User: How does this minibinder sit on its target, a gamma-glutamylcyclotransferase from Alphaproteobacteria?

Target: MANSTMANSTILYFAYGSNMLLQRLIDRCPSARALGVAVAYCHYISFGLAGRDGSGKAVIIKSQDRDDCVFGVLFELAESELMDLDRFEIKYKRNDKFEVVMDGQNHLTTTYYVPKADIEIGLLPMDWYRDICVAGARQHGLDADYIAELEALIVRQDPDNAGHKYLQNLSIESL

Starting design: MELEESLKALKRALRIMFFQLAAKNQEAVQELLREFREFFRALLGSEGYSEETEEEEEDFMEFFIELVHEVMKELKKRQ

This is the structural model for those sequences.
């Protein structure tokens, strides 16, 4: 096996929702390593994918406005772990040729999306889901105005506060 | 042929209407956009033909998503 190494089999994954939080992503893909902030130009985000609780999950959408962009985090992870990501992203479709810019350079990456015609209107993210997205965005130093927009989202309140407990446990264990 | 031009005219009318409504109630405008989209999805998807109109119908469904985005951006600018 002279030419086979596990270190040579990685992919680039662009996260723009709750998977921006490294601790959450590592729980699913232990090899994940953050490379930096990346930008998807001519795109915006919506929360138009319904979760099991009826709340909205983040979806990236190609925009007619060329001034729109989505900030996210570019990760490197083992290609063998991509199937594990697929399992957590069941309702999404995978795009393995998604263009992002990091440090002025174009990259073809893997990301998850929903066809624009299938996006639902009027869903609200759950408060804990929004908070996980904000935590990830802050962790990697995304644009401050972009973070402020995430913080200002109208959300549904989780009556069980499950998301707050999750974030507290991640901070204790990961720090 | 006339479907495409009719949809373009309808898009223009809907844009004007929803920008005017958005200043009064953001939640209501999104709910109406959702309802109008579902109404047109049913109307355009009913027992008509045909593959030659499917792309225009899908484009029209996507228009409602774009309109929500445009309306919400305009409301943020006015704040």
């Amino acid at each position: 096996m002279a030419n086979s190494t596990m270190a040579n089999s990685t992919i680039l994954y662009f996260a723009y929702g709750s998977n921006m939080l490294l601790q959450r992503l590592i729980d699913r893909c232990p090899s994940a390593r953050a490379l930096g902030v990346a930008v998807a130009y001519c795109h915006y985000i919506s929360f138009g994918l319904a979760g099991r609780d009826g709340s909205g999950k983040a979806v990236i959408i190609k925009s007619q406005d060329r001034d729109d962009c989505v900030f996210g985090v570019l990760f490197e992870l083992a290609e063998s772990e991509l199937m594990d990501l697929d399992r957590f992203e069941i309702k999404y479709k995978r795009n393995d040729k998604f263009e992002v810019v990091m440090d002025g350079q174009n990259h073809l990456t893997t990301t998850y999306y929903v066809p624009k015609a299938d996006i639902e209107i009027g869903l609200l993210p759950m408060d804990w889901y929004r908070d996980i997205c904000v935590a990830g965005a802050r962790q990697h130093g995304l644009d401050a105005d972009y973070i402020a927009e995430l913080e200002a989202l109208i959300v549904r309140q989780d009556p069980d506060n499950a998301g707050h407990k999750y974030l507290q446990n991640l901070s204790i264990e990961s720090l | 042929m006339e479907l495409e031009e009719s949809l373009k005219a309808l898009k223009r009318a809907l844009r004007i209407m929803f920008f005017q409504l958005a200043a009064k109630n953001q939640e209501a405008v999104q709910e109406l956009l959702r309802e109008f989209r579902e109404f047109f999805r049913a109307l355009l998807g009913s027992e008509g033909y045909s593959e030659e109109t499917e792309e225009e119908e899908e484009d029209f469904m996507e228009f409602f998503i774009e309109l929500v985005h445009e309306v919400m951006k305009e409301l943020k600018k006015r704040q």

Model: Its second and third helices lie against target residues Lys116 to Ile121, with binder Arg34, Arg37, Ile65 and Val68 around Ile121. All structures and binding effects here are computed, not measured, and may be mistaken. Each variant mutates the best binder so far, the incumbent, and is compared with it.

User: Would glutamate 56 to isoleucine help or hurt?

Model: It is predicted to help greatly, and becomes the incumbent. Neither side chain, on helix 3, steadily touches the target, so contacts don't explain the gain.

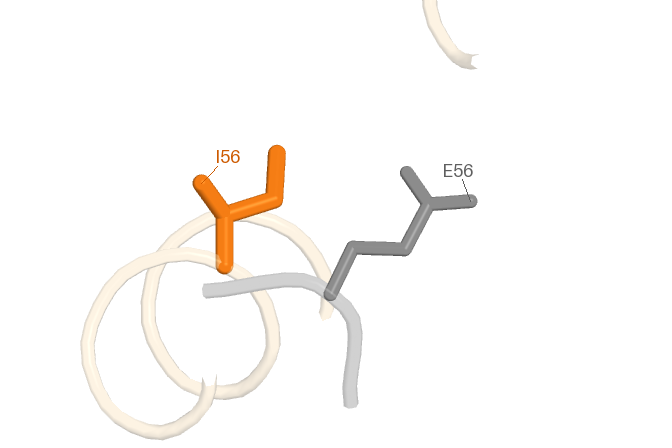
Glutamate 56 to isoleucine, old side chain gray and new orange, with no target residue (otherwise blue) close enough to draw. Here and below, any dashes link polar atoms that lie close in one sampled model; the discussion ignores those that don't recur across predictions.

User: Do arginine 34 to methionine, arginine 37 to tryptophan, glutamate 58 to valine and methionine 61 to leucine strengthen or weaken binding?

Model: They are predicted to weaken it. Trp37 still meets target Ile121 but loses arginine's hydrogen bonds to the target backbone, a plausible cost, though not isolated here.

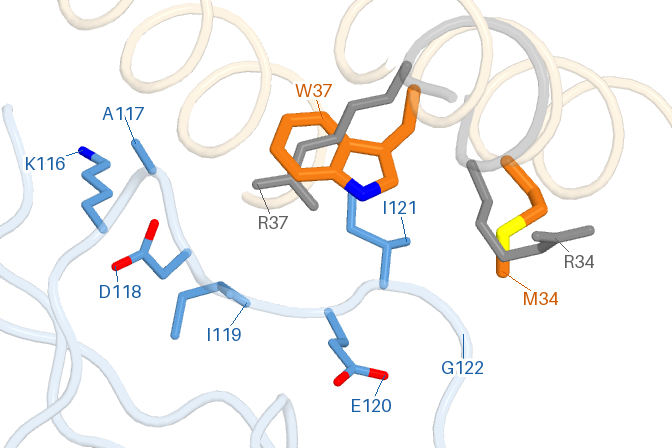
Arginine 37 to tryptophan and arginine 34 to methionine, beside target Lys116 to Gly122.

User: How would you classify arginine 41 to asparagine, glutamate 58 to glutamine, isoleucine 65 to methionine and glutamate 66 to tyrosine?

Model: Strongly detrimental, as modelled. No reliable pose emerges. Ile65's packing and Glu66's salt bridge, both involving target Lys116, may have mattered.

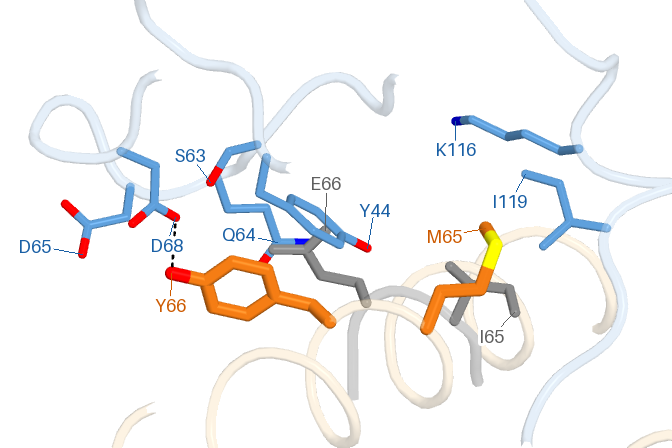
Isoleucine 65 to methionine and glutamate 66 to tyrosine, near target Gln64, Lys116 and Ile119.

User: Would glutamine 30 to leucine help or hurt?

Model: Neither, really, in the prediction, so the incumbent stays. A glancing contact from helix 2 becomes packing against target Ile121, without evident benefit.

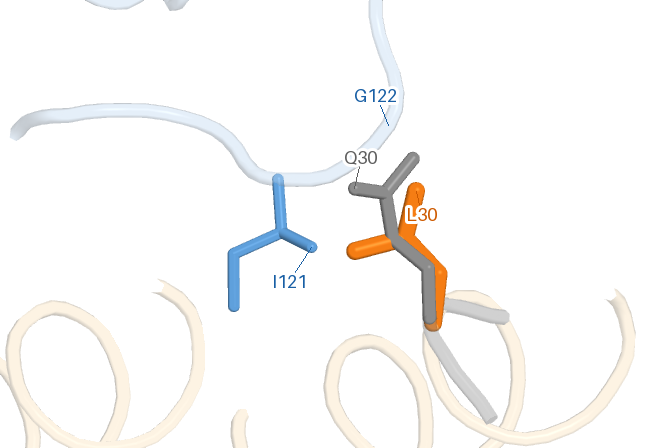
Glutamine 30 to leucine, beside target Ile121 and Gly122.

User: Does binding strengthen or weaken if glutamine 30 to leucine joins arginine 37 to glutamine, valine 68 to aspartate and histidine 69 to arginine?

Model: It is predicted to strengthen, and all four carry forward. The binder shifts, setting Leu30 against target Gly122 and Leu124. Gln37 hydrogen-bonds to the target backbone at Ile119 and Ile121, and binder Asp68 at Gly122. Arg69 makes a salt bridge with the target's own Asp68, where histidine made a hydrogen bond. Polar side chains probably suit the loop's available backbone groups, but no single mutation can take credit.

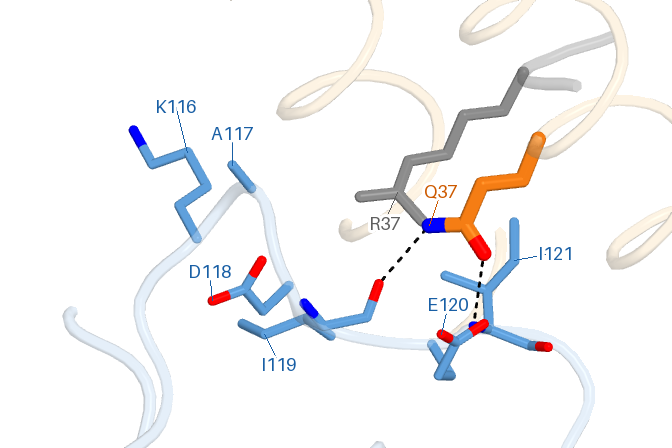
Arginine 37 to glutamine, along target Lys116 to Ile121.

User: Is glutamate 62 to aspartate enhancing, neutral or detrimental?

Model: Neutral for predicted affinity, and not kept. The shorter acid still pairs with target Lys116.

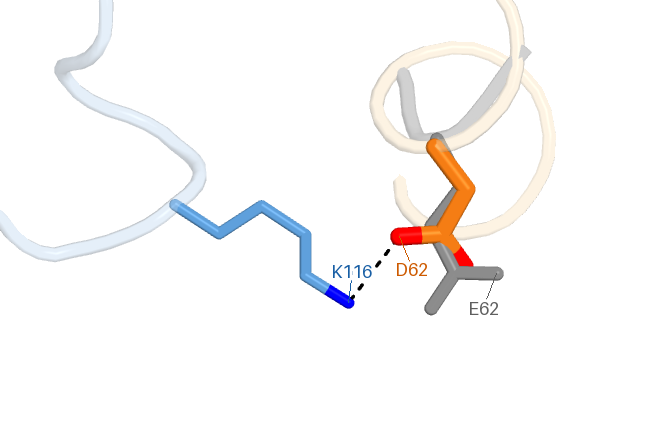
Glutamate 62 to aspartate, beside target Lys116.

User: Would leucine 33 to serine, aspartate 68 to proline, methionine 72 to tyrosine and leucine 75 to methionine help or hurt?

Model: They are expected to hurt badly. The binder cannot be placed with confidence. The original residues covered target Ile121, Gly122, Leu124 and Ile154; serine offers less nonpolar surface, and proline may distort helix 3.

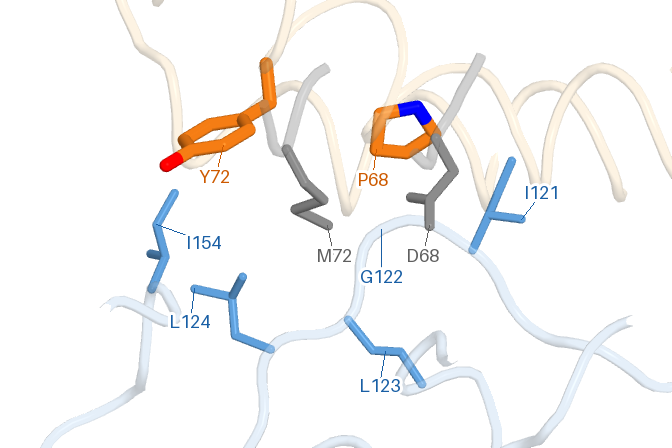
Methionine 72 to tyrosine and aspartate 68 to proline, overlaid on the incumbent's pose near target Ile121 to Leu124.

User: Do glutamate 27 to aspartate, methionine 61 to tyrosine, methionine 72 to alanine and glutamine 79 to glutamate strengthen or weaken binding?

Model: Predicted binding weakens. Asp27 loses the salt bridge to target Arg156, and Ala72 no longer reaches target Gly122 and Leu124. Tyr61's new packing on target Lys116 and Ala117 apparently cannot compensate.

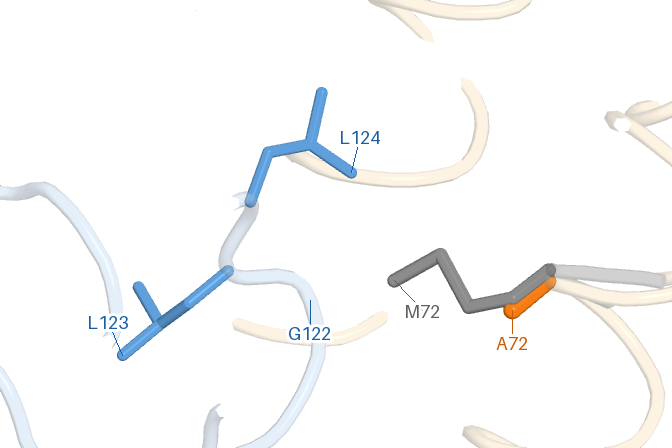
Methionine 72 to alanine, near target Gly122 to Leu124.

User: How would you classify leucine 33 to methionine?

Model: Neutral, as computed, and not adopted. Methionine, also hydrophobic, covers the same target residues, Ile121 and Gly122.

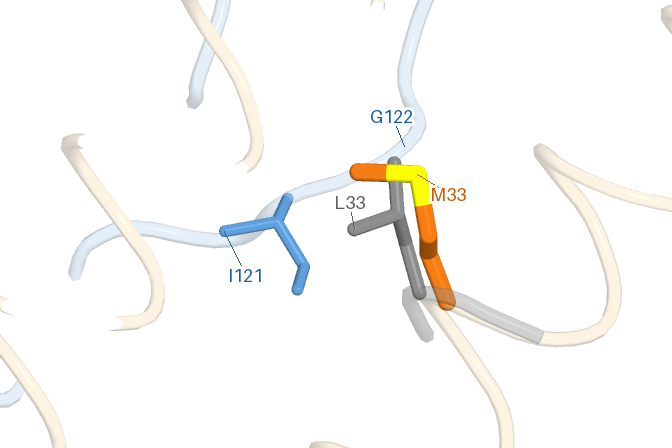
Leucine 33 to methionine, beside target Ile121 and Gly122.

User: Would aspartate 68 to tryptophan help or hurt?

Model: Hurt, by the prediction. The ring spreads over target Ser46 to Gly48 and Glu120 to Leu123, but the hydrogen bond to Gly122's backbone disappears. That suggests a small polar partner suits this spot better than bulk.

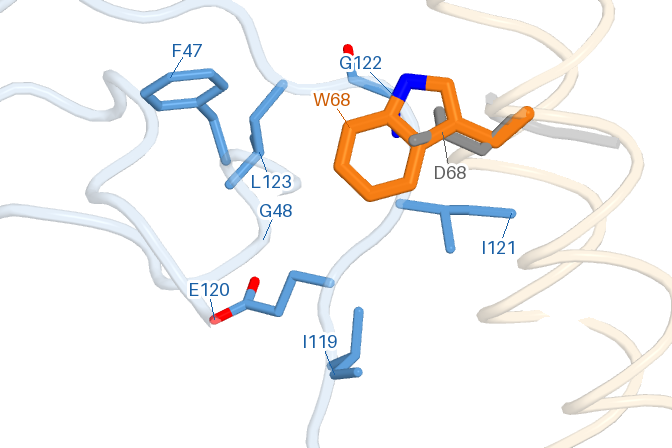
Aspartate 68 to tryptophan, near target Phe47, Gly48 and Ile119 to Leu123.

User: Do glutamate 27 to isoleucine, leucine 30 to phenylalanine, arginine 69 to methionine and methionine 72 to valine strengthen or weaken binding?

Model: They are predicted to weaken it sharply. The pose is uncertain, but uncharged replacements cannot keep the salt bridges to target Arg156 and Asp68, which may contribute.

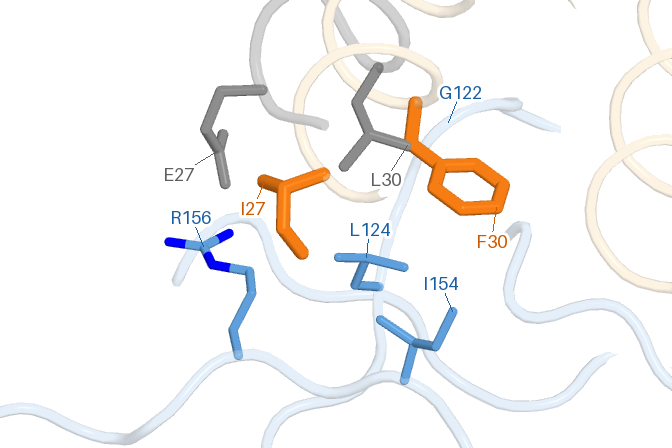
Leucine 30 to phenylalanine and glutamate 27 to isoleucine, near target Leu124 and Arg156.

User: Is leucine 33 to valine enhancing, neutral or detrimental?

Model: Strongly detrimental to predicted affinity. Valine keeps contact with target Ile121 but loses Gly122. Shorter and less suited to helices than leucine or methionine, it may support this patch poorly.

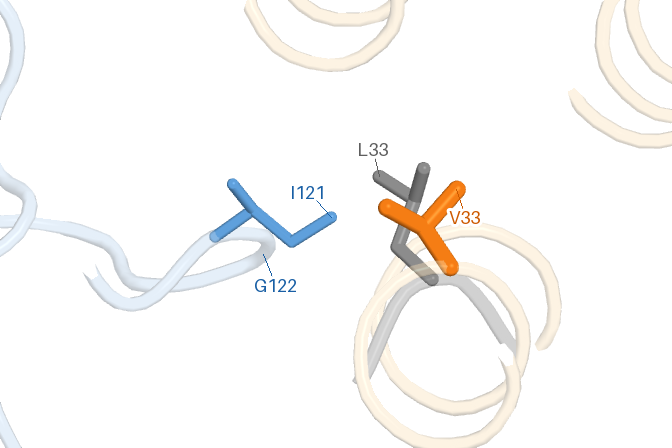
Leucine 33 to valine, beside target Ile121 and Gly122.

User: Would leucine 30 to alanine, glutamine 37 to isoleucine, glutamate 62 to glutamine and phenylalanine 64 to leucine help or hurt?

Model: They are predicted to hurt greatly. Without a dependable pose the cause is unclear, although Ile37 cannot make glutamine's hydrogen bonds, and Gln62 lacks the charge to pair with target Lys116.

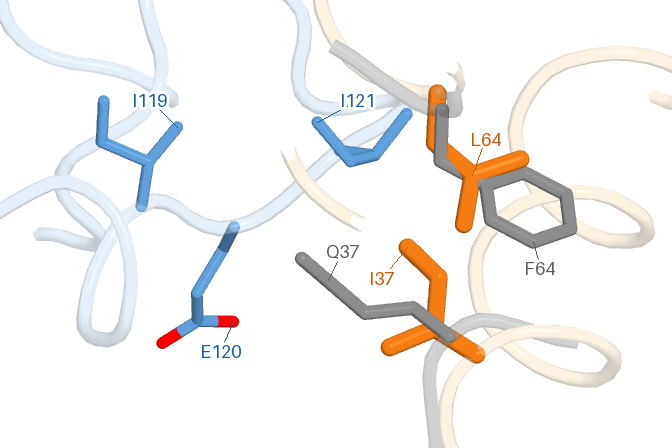
Glutamine 37 to isoleucine and phenylalanine 64 to leucine, near target Ile119 to Ile121.

User: Do leucine 30 to tyrosine, glutamine 37 to asparagine, methionine 61 to alanine and phenylalanine 64 to leucine strengthen or weaken binding?

Model: Modelled binding weakens. The shorter Asn37 bonds to target Glu120 and Ile121 but misses Ile119's backbone, while binder Leu33 leaves target Ile121. Reach may matter, though the other mutations cloud that reading.

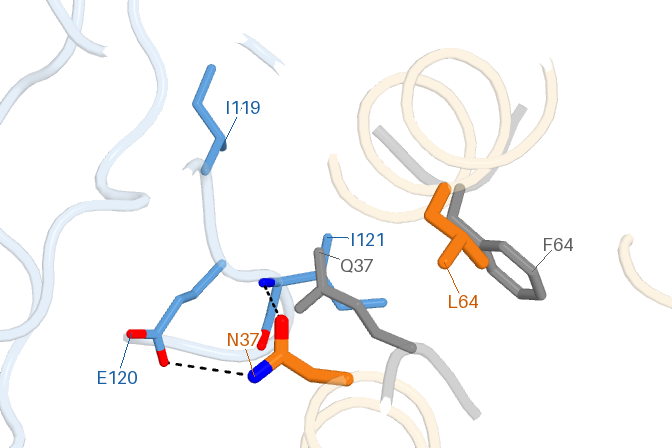
Glutamine 37 to asparagine and phenylalanine 64 to leucine, near target Ile119 to Ile121.

User: How would you classify arginine 34 to methionine?

Model: Neutral in the prediction, so the incumbent stands. Methionine still rests on target Gly122. Losing the backbone hydrogen bond there may be offset by removing a positive charge near target Arg156.

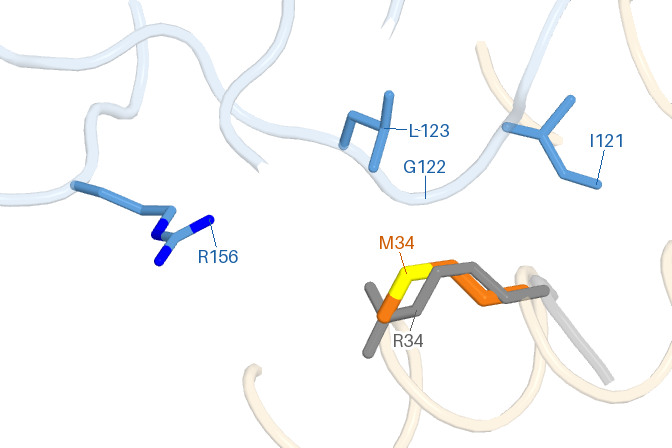
Arginine 34 to methionine, near target Gly122 and Arg156.

User: Would leucine 33 to methionine, threonine 53 to valine and methionine 61 to alanine help or hurt?

Model: They are predicted to help, giving a new incumbent. Met33 keeps leucine's contacts, Val53 has no lasting ones, and Ala61 only grazes the target. Binder Arg34 gains packing on target Leu123, and Gln37 on target Glu120. Since Met33 alone is neutral, the other mutations or the combination probably matter, though the contacts don't clearly show how.

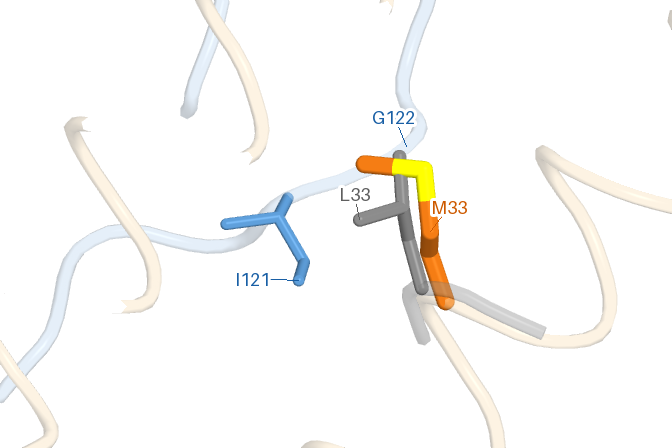
Leucine 33 to methionine, beside target Ile121 and Gly122.

User: Do serine 6 to alanine, arginine 34 to proline, arginine 41 to lysine and lysine 76 to arginine strengthen or weaken binding?

Model: They are predicted to weaken it. Binder positions 34, 37 and 41 lose hydrogen bonds to the target backbone at Gly122, Ile121 and Ile119, respectively. Proline may also bend helix 2.

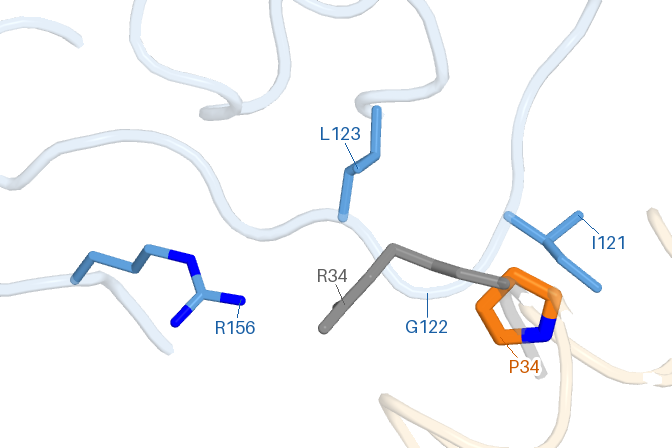
Arginine 34 to proline, near target Ile121 to Leu123 and Arg156.

User: Which design comes out best?

Model: The one carrying Leu30, Met33, Gln37, Val53, Ile56, Ala61, Asp68 and Arg69. It is predicted to be far better than the start, with a confidently modelled interface.

Final design: MELEESLKALKRALRIMFFQLAAKNQEAVLELMREFQEFFRALLGSEGYSEEVEEIEEDFAEFFIELDREVMKELKKRQ

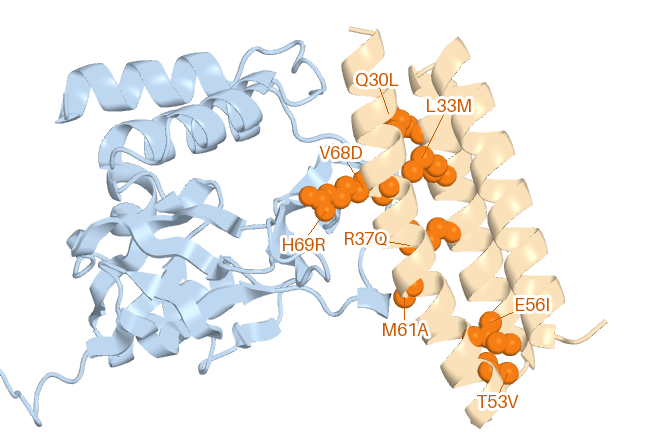
The final complex, target pale blue and binder pale orange, with side chains changed from the start as orange spheres.

User: What does this target want from a binder?

Model: The predictions favor hydrogen bonds to the backbone of target Ala117 to Gly122, supplied by binder Gln37, Arg41 and Asp68. Around them they favor hydrophobic side chains at binder positions 30, 33, 64, 65 and 72, covering target Ile119, Ile121, Gly122 and Leu124. An acid at binder position 62 pairs with target Lys116, and Arg69 with target Asp68. Binder Ile56 is strongly favored for reasons the contacts don't reveal.

They disfavor valine at binder position 33 and tryptophan at 68. Less certainly, because the mutations come in groups, they argue against prolines in the contacting helices, replacing Gln37, shrinking Met72, and giving up the salt bridges of Glu27 and Arg69.